Designing a minibinder against the toxin RelE

Target, the bacterial addiction module toxin RelE: MKKTKFVGIAQEEFLAEVTHYNKIKKGLGANLIVAVEKTAALALDLTQEFPHAGFPFAAGTRRIVVKGFPIFLVYKASSNDIIIFAVINQSRRSGSWSARSEANL

Starting design, a 79-residue minibinder: SKEIKKEIKETIKELAKEMPSYLSNTILAAASIVMGGEKPEEDPNKPLVEAFAAQFKSMSKEELLEFSRDLLEAVKEAQ

Modelled complex:
């Protein structure tokens, strides 16, 4: 079973984005949940087959865009696990996620 | 009269059947906690489960039913 873990501020970021989109339009928060989970699974599958898959980001992390949303996930993937360090909305970018990827929290 | 709580529980059960294995149990676990259901044995996202459960508890039963139905539709569409 492949496992996705959101660590540190990524948990708050994910909930905040779900809440945000759910207020914009009925169903968008639900769509975001499904899209994020599907994107994480894809990132994990791609990393297993292509160890250099994804786009380098910082501090040994990679980024992948969530389809249908202006959001990317900052992650590290191993054989069975993916750790999400940040959920970043591109219109509200934060400059601090590089430091968080080293903490693994 | 309708029992909204019963409709929420039925929607959550259907959602559990439709969820692909790669989708997180986080949302199901959070919904189950709010509805008095069983907690999952293992969840690597326990803090996130708790955060979503708190959010769901702040919702009216009508809002939670609507969100649960929207989530079910999103899962079905993604397949």
């Amino acid at each position: 079973m492949k496992k996705t873990k959101f660590v540190g501020i990524a948990q708050e970021e994910f909930l905040a984005e779900v809440t945000h989109y759910n207020k914009i339009k009925k169903g968008l928060g639900a769509n975001l949940i499904v899209a994020v989970e599907k994107t994480a699974a894809l990132a994990l599958d791609l990393t297993q087959e292509f160890p250099h898959a994804g786009f380098p980001f910082a501090a040994g992390t990679r980024r992948i865009v969530v389809k249908g949303f202006p959001i990317f996930l900052v992650y590290k993937a191993s054989s069975n696990d993916i750790i999400i360090f940040a959920v970043i909305n591109q219109s509200r970018r934060s400059g601090s996620w590089s430091a968080r990827s080293e903490a693994n929290l | 009269s309708k029992e909204i709580k019963k409709e929420i529980k039925e929607t959550i059960k259907e959602l559990a059947k439709e969820m692909p294995s790669y989708l997180s149990n986080t949302i199901l676990a959070a919904a189950s906690i709010v509805m008095g259901g069983e907690k999952p044995e293992e969840d690597p996202n326990k803090p996130l489960v708790e955060a979503f459960a708190a959010q769901f508890k702040s919702m009216s039963k009508e809002e939670l039913l609507e969100f649960s139905r929207d989530l079910l539709e999103a899962v079905k569409e993604a397949q």

The site on RelE comprised an N-terminal strand and two helices joined by a loop carrying K26 and G27. The helices presented a hydrophobic surface of F14, L15, V18, A30, I33 and V34, bordered by polar residues such as Q11 and E37. The binder faced it with helices 2, 3 and 4 and nearby loops. All structures and binding outcomes here came from computation, and none from experiment.

1. The substitution Y22N, in binder helix 2, was predicted to improve binding. The tyrosine had only grazed target E37, whereas the asparagine lay against target K3 and T4 and hydrogen-bonded to the T4 backbone. A small amide probably suited the exposed strand backbone better than a bulky ring. Although binder F67 lost its contact with target A30, this mutant became the best design so far.

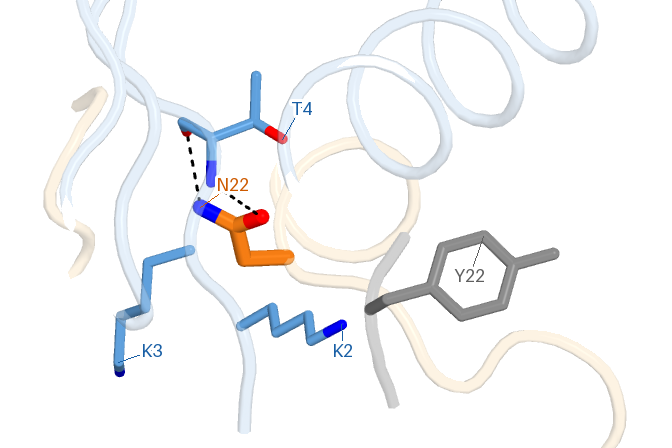
Y22N near target K2, K3 and T4, with the old binder laid onto the new pose, the old side chain gray, the new one orange and target residues blue. The close-ups each come from a single predicted structure, whose polar contacts are dashed; a bond that most other predictions lack is treated as absent in the text.

2. With L23M and V75M, the modelled interface deteriorated. In helix 2, methionine kept the leucine's contacts with target F14 and E37 and also reached F6 and I33, while position 75 in helix 4 still only brushed target V34. These contacts did not explain the decline, and wider reach evidently did not guarantee improvement. Neither substitution was kept.

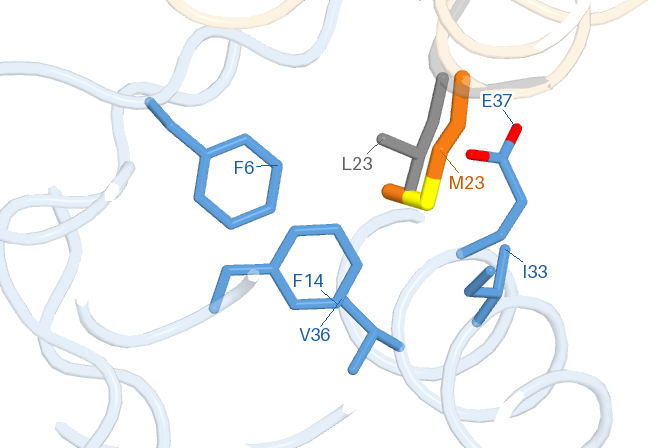
L23M among target F6, F14, I33, V36 and E37.

3. F67Q, in helix 4, was predicted to diminish binding greatly. The phenylalanine had rested against target V18, N22 and I33, spanning both helices, and the mutant could not be placed reliably on RelE. Because this substitution came alone, it suggested a need for a large hydrophobic group that polar glutamine could not meet. F67 was retained.

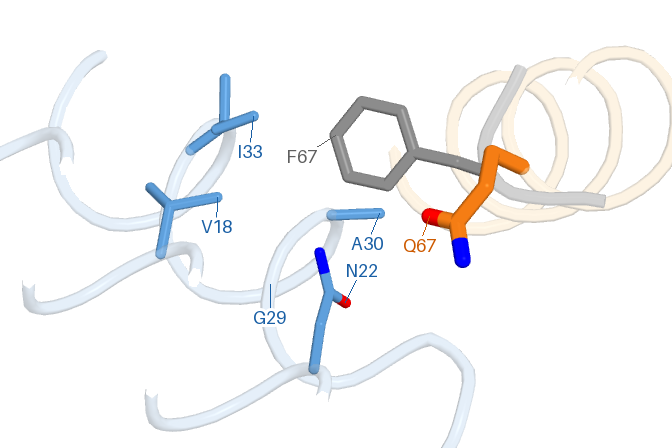
F67Q with target V18, N22, A30 and I33.

4. The mutant carrying F52L and A78E was far inferior by the score and was discarded. F52 in helix 3 had covered target F14, L15 and V18, and the backbone of A78 in helix 4 had hydrogen-bonded to target K38. No dependable bound arrangement emerged. Loss of the aromatic ring was a plausible cause, but the new glutamate could also have contributed.

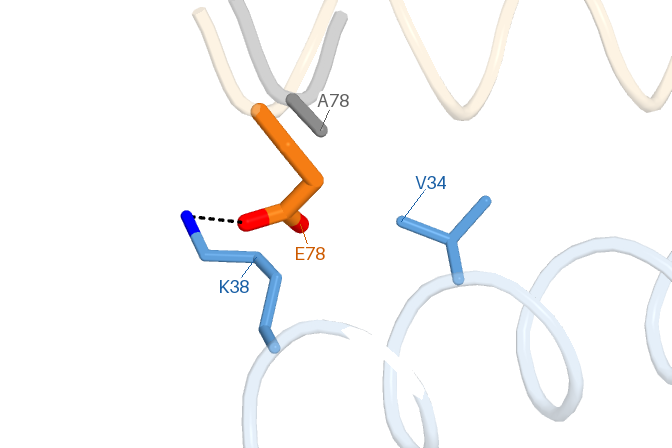
A78E beside target V34 and K38.

5. Together, E66A and D70E were predicted to impair binding severely. Both original helix 4 residues had touched target K26, with D70 forming a salt bridge to it and a hydrogen bond to the target G27 backbone. The mutant's placement was uncertain. Removing one carboxylate and lengthening the other side chain may have spoiled the fit to this loop, and the pair was dropped.

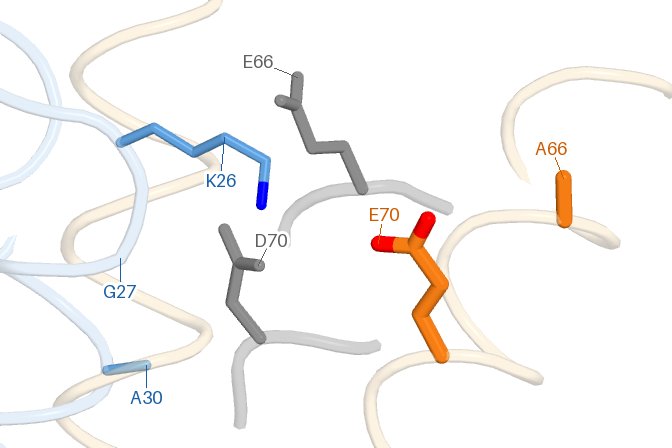
D70E and E66A near target K26, G27 and A30, with the mutant laid onto the earlier pose.

6. The modelled interface deteriorated sharply with N45M and D70Q. Binder loop residue N45 had hydrogen-bonded to the backbone of target T4 and F6, whereas methionine merely lay against F6. Glutamine at 70 preserved the hydrogen bond to target G27 but, being neutral, lost the K26 salt bridge. Binder P47 and A74 also lost contact with target Q11 and A30, respectively. Either polar loss could have mattered, and neither substitution was carried forward.

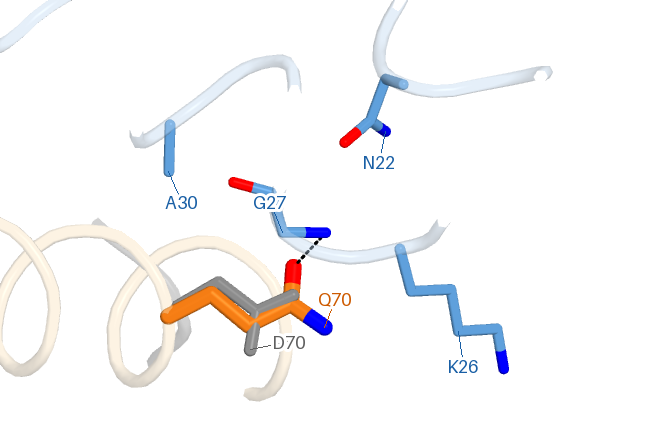
D70Q with target N22, K26, G27 and A30.

7. A mutant combining N45M with F52V was predicted to bind far worse and was set aside. It had no trustworthy pose from which to read new contacts. The substitutions removed both the amide that had engaged the target strand and the ring that had covered target F14, L15 and V18, so their costs could not be separated.

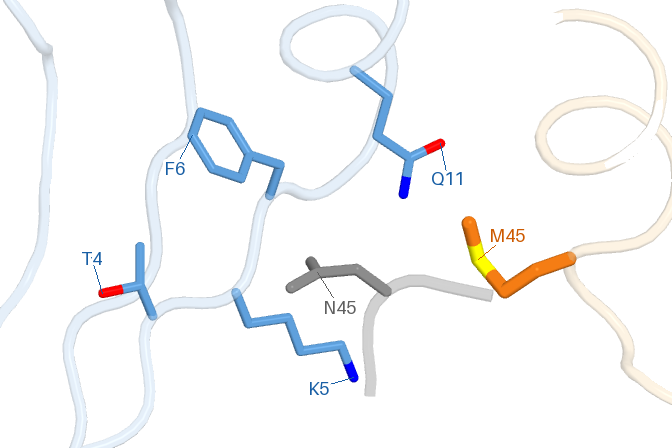
N45M near target T4, K5, F6 and Q11, with the mutant laid onto the earlier pose.

8. S21L with L23Q was greatly inferior by the score. Binder loop residue S21 had hydrogen-bonded to target E37, and binder L23 had lain against target F14 and E37. The mutant's position on RelE was unresolved. Leucine offered no hydroxyl for the carboxylate, and glutamine was presumably a poorer neighbour for an aromatic ring. Both original residues stayed.

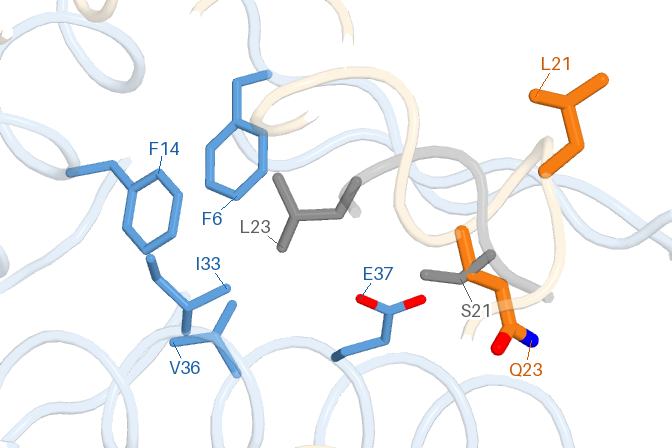
L23Q and S21L near target F6, F14, I33 and E37, with the mutant laid onto the earlier pose.

9. P44A and F52W were predicted to diminish binding and were not kept. Tryptophan reached the same target residues as phenylalanine, while alanine in the loop lost the proline's faint contact with target K5. Elsewhere, binder N45 lost its hydrogen bonds to the strand and binder P47 left target Q11. Either the larger ring or the altered loop may have shifted this edge of the interface.

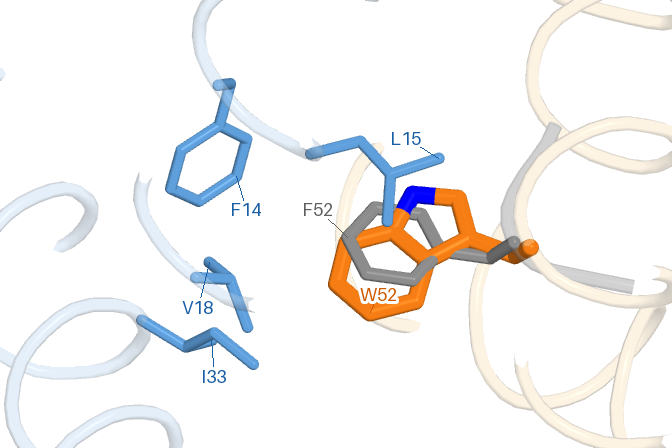
F52W with target F14, L15, V18 and I33.

10. The P44K and V75I mutant was predicted to bind worse. Lysine found no stable partner, and isoleucine, like valine, only skimmed target V34. Binder F67 regained target A30, but N45 again lost its hydrogen bonds to the target backbone. This recurrence hinted that the residue at 44 influenced its neighbour, although no mutant isolated it. The best design so far was unchanged.

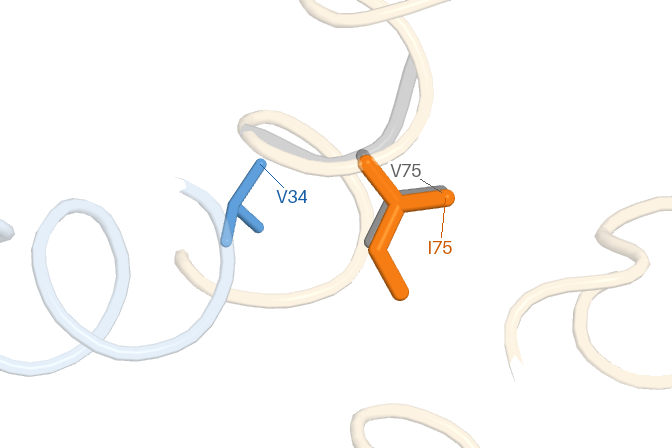
V75I beside target V34.

11. With A51M and F52I, the modelled interface deteriorated greatly, and the pair was rejected. A51 in helix 3 had made only marginal contact with target L15, next to the broad contact made by binder F52. The mutant could not be positioned with confidence. Branched isoleucine may have been a poor replacement for a flat ring, though an effect of the methionine could not be excluded.

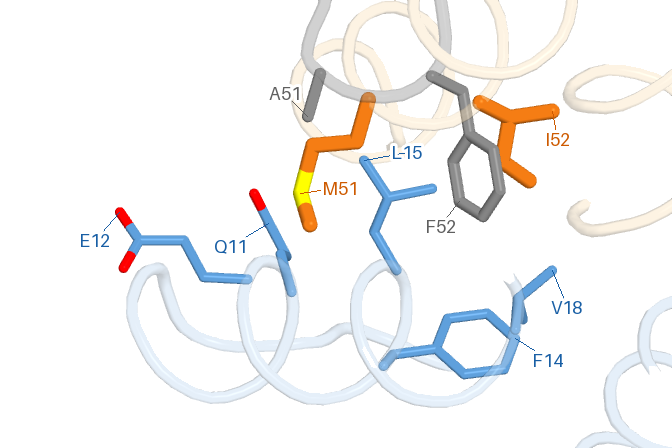
F52I and A51M with target Q11, E12, F14, L15 and V18.

12. Binder substitution N22K left predicted binding about the same. Lysine exchanged the asparagine's contacts with target K3 and T4 for contact with K2, including a hydrogen bond to its backbone. The position therefore seemed to accept different polar side chains able to reach the target's N-terminal backbone. Asparagine stayed.

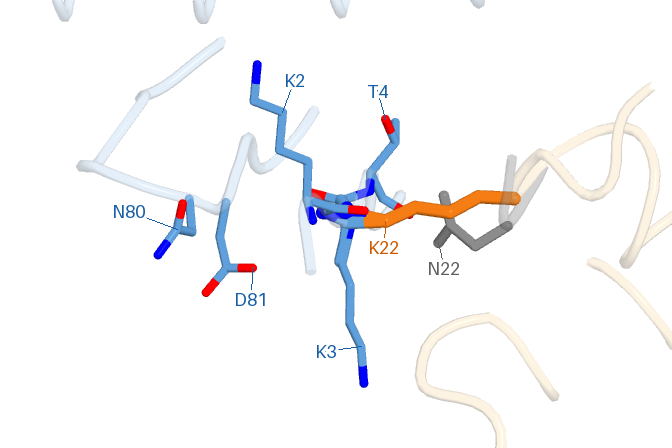
N22K near target K2, K3, T4, N80 and D81.

13. I27F together with N45H was predicted to impair binding heavily. I27 in helix 2 had touched target I33, N45 had engaged the target strand, and no reliable complex was obtained after their replacement. Phenylalanine might have crowded the helix contact, or histidine might have missed the amide's hydrogen-bond geometry. Neither was adopted.

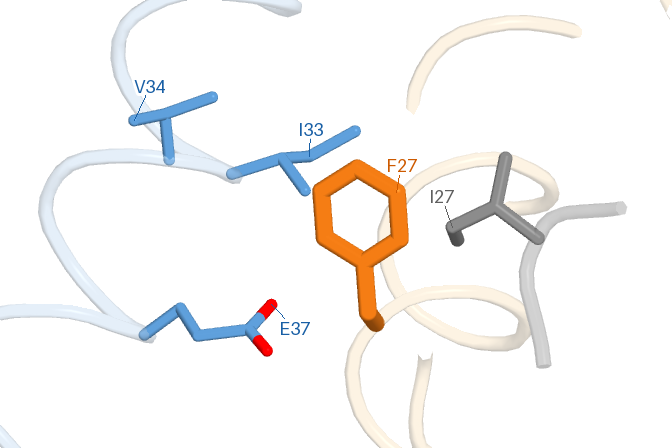
I27F near target I33, V34 and E37, with the mutant laid onto the earlier pose.

14. S24L with Q55K was superior by the score, and both entered the best design so far. In helix 2, position 24 gave up a hydrogen bond to target E37 for a glancing contact with I33. In helix 3, lysine lay against target L15 as glutamine had. Binder F67 also regained target A30. Better hydrophobic seating may have outweighed the lost bond, but the contacts did not clearly explain the gain or assign it to either substitution.

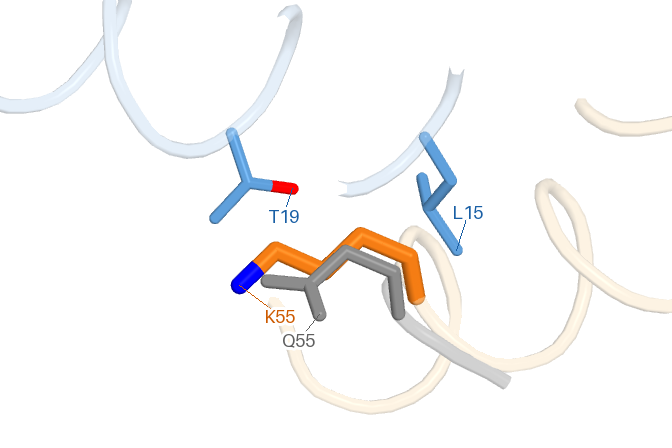
Q55K beside target L15 and T19.

15. P44E and A51L were predicted to boost binding. Where proline had grazed target K5, glutamate formed a salt bridge with target K3. Where alanine had scarcely reached target L15, leucine lay against Q11 and E12. Complementary charge and added packing were both plausible contributors, and an acid presumably suited this lysine-rich stretch of RelE better than the alanine or lysine tried earlier. Both substitutions were carried forward.

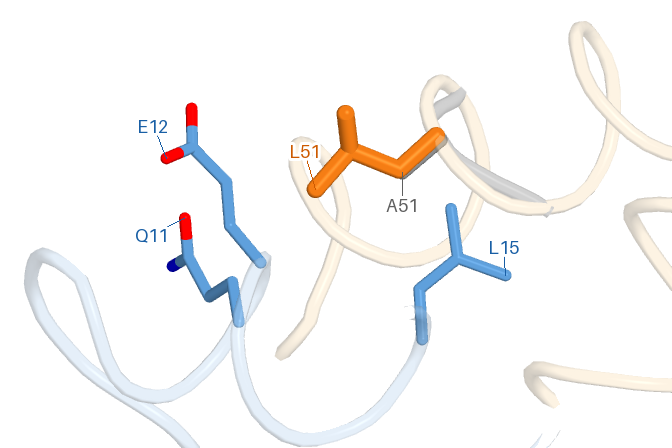
A51L with target Q11, E12 and L15.

16. The modelled interface deteriorated sharply with L48Y, in helix 3. Leucine had fitted among target F6, Q11 and F14, and tyrosine lost the F14 contact. Binder E44 also lost its salt bridge to target K3, and binder N45 its hydrogen bond to target F6, although binder L51 gained target L15. The larger, more polar ring probably fitted poorly and displaced the adjacent binder loop. L48 was retained.

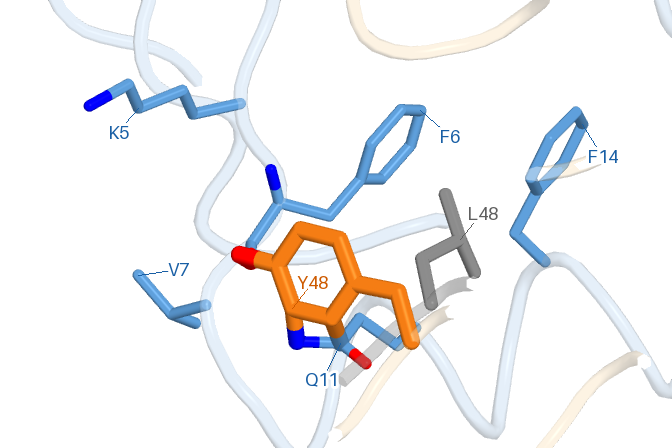
L48Y among target K5, F6, V7, Q11 and F14.

17. The S21V and F52I mutant was predicted to bind much worse and was discarded. Its bound arrangement was uncertain. Valine lacked the hydroxyl that had bonded to target E37, and isoleucine lacked the ring that had covered target F14, L15 and V18. The result agreed with earlier mutants at both positions, again without separating their effects.

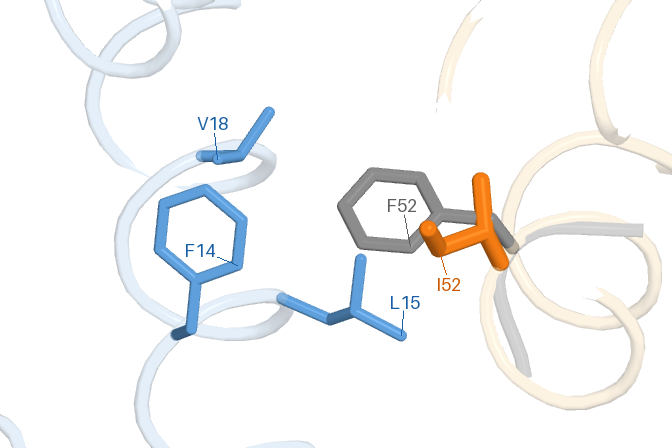
F52I with target F14, L15 and V18.

18. E41K and D43N made essentially no difference by the score. Neither binder loop position held a lasting contact with RelE before or after, which probably explained why the change in charge was tolerated. The substitutions were not kept.

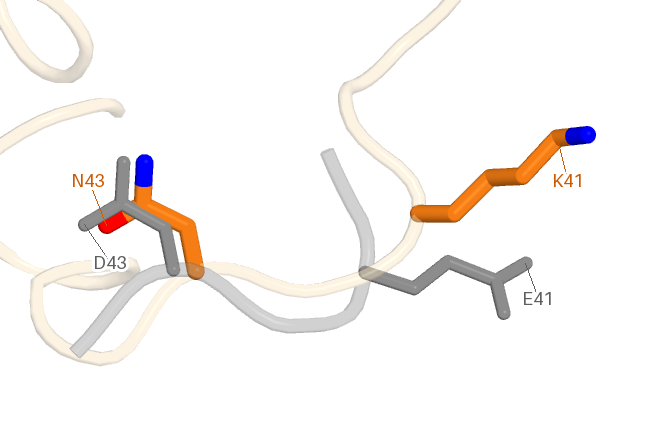
E41K and D43N, with no target residue close enough to be drawn.

19. With I27V, the modelled interface held about steady. Valine preserved the contact with target I33, suggesting that a slightly smaller branched hydrophobic residue was sufficient. Isoleucine remained in place.

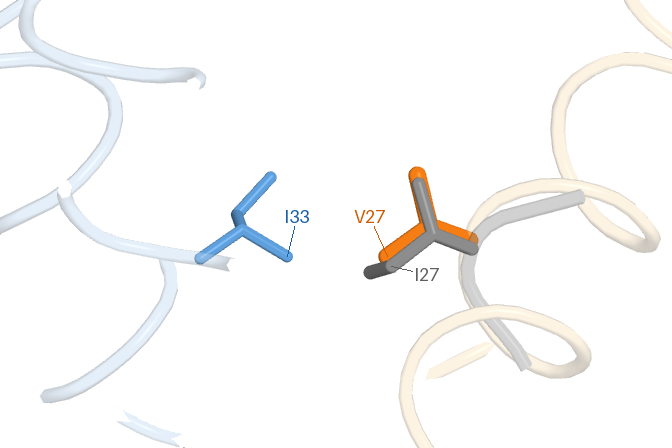
I27V beside target I33.

The best design overall was mutant 15, which carried Y22N, S24L, P44E, A51L and Q55K. It was predicted to bind far better than the starting design, and its interface was modelled with confidence.

Final sequence: SKEIKKEIKETIKELAKEMPSNLLNTILAAASIVMGGEKPEEDENKPLVELFAAKFKSMSKEELLEFSRDLLEAVKEAQ

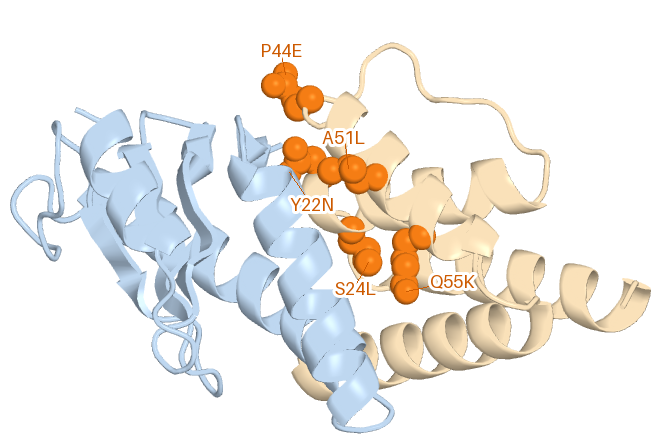
The final complex, with RelE pale blue, the binder pale orange and side chains that differ from the start as orange spheres.

Against this target, the predictions favored a hydrophobic centre, with binder L48 among target F6, Q11 and F14, binder F52 over target F14, L15 and V18, and binder F67 across both target helices. Single substitutions argued against tyrosine at 48 and glutamine at 67. Every mutant that replaced F52 also fared worse, though each carried a second substitution. Beside this centre, leucine was the best-supported choice at 23, and either isoleucine or valine served at 27.

Around the rim, the predictions favored polar side chains with specific partners: asparagine or lysine at 22 and asparagine at 45 for the target's N-terminal backbone, serine at 21 for target E37, and E66 and D70 for the target K26 loop. Further gains came in pairs, from glutamate at 44 facing target K3 with leucine at 51, and from leucine at 24 with lysine at 55. The changes to avoid were those that reshaped the hydrophobic centre or made it polar and, on the evidence of paired substitutions, those that disturbed the hydrogen bonds and salt bridge at binder positions 21, 45 and 70.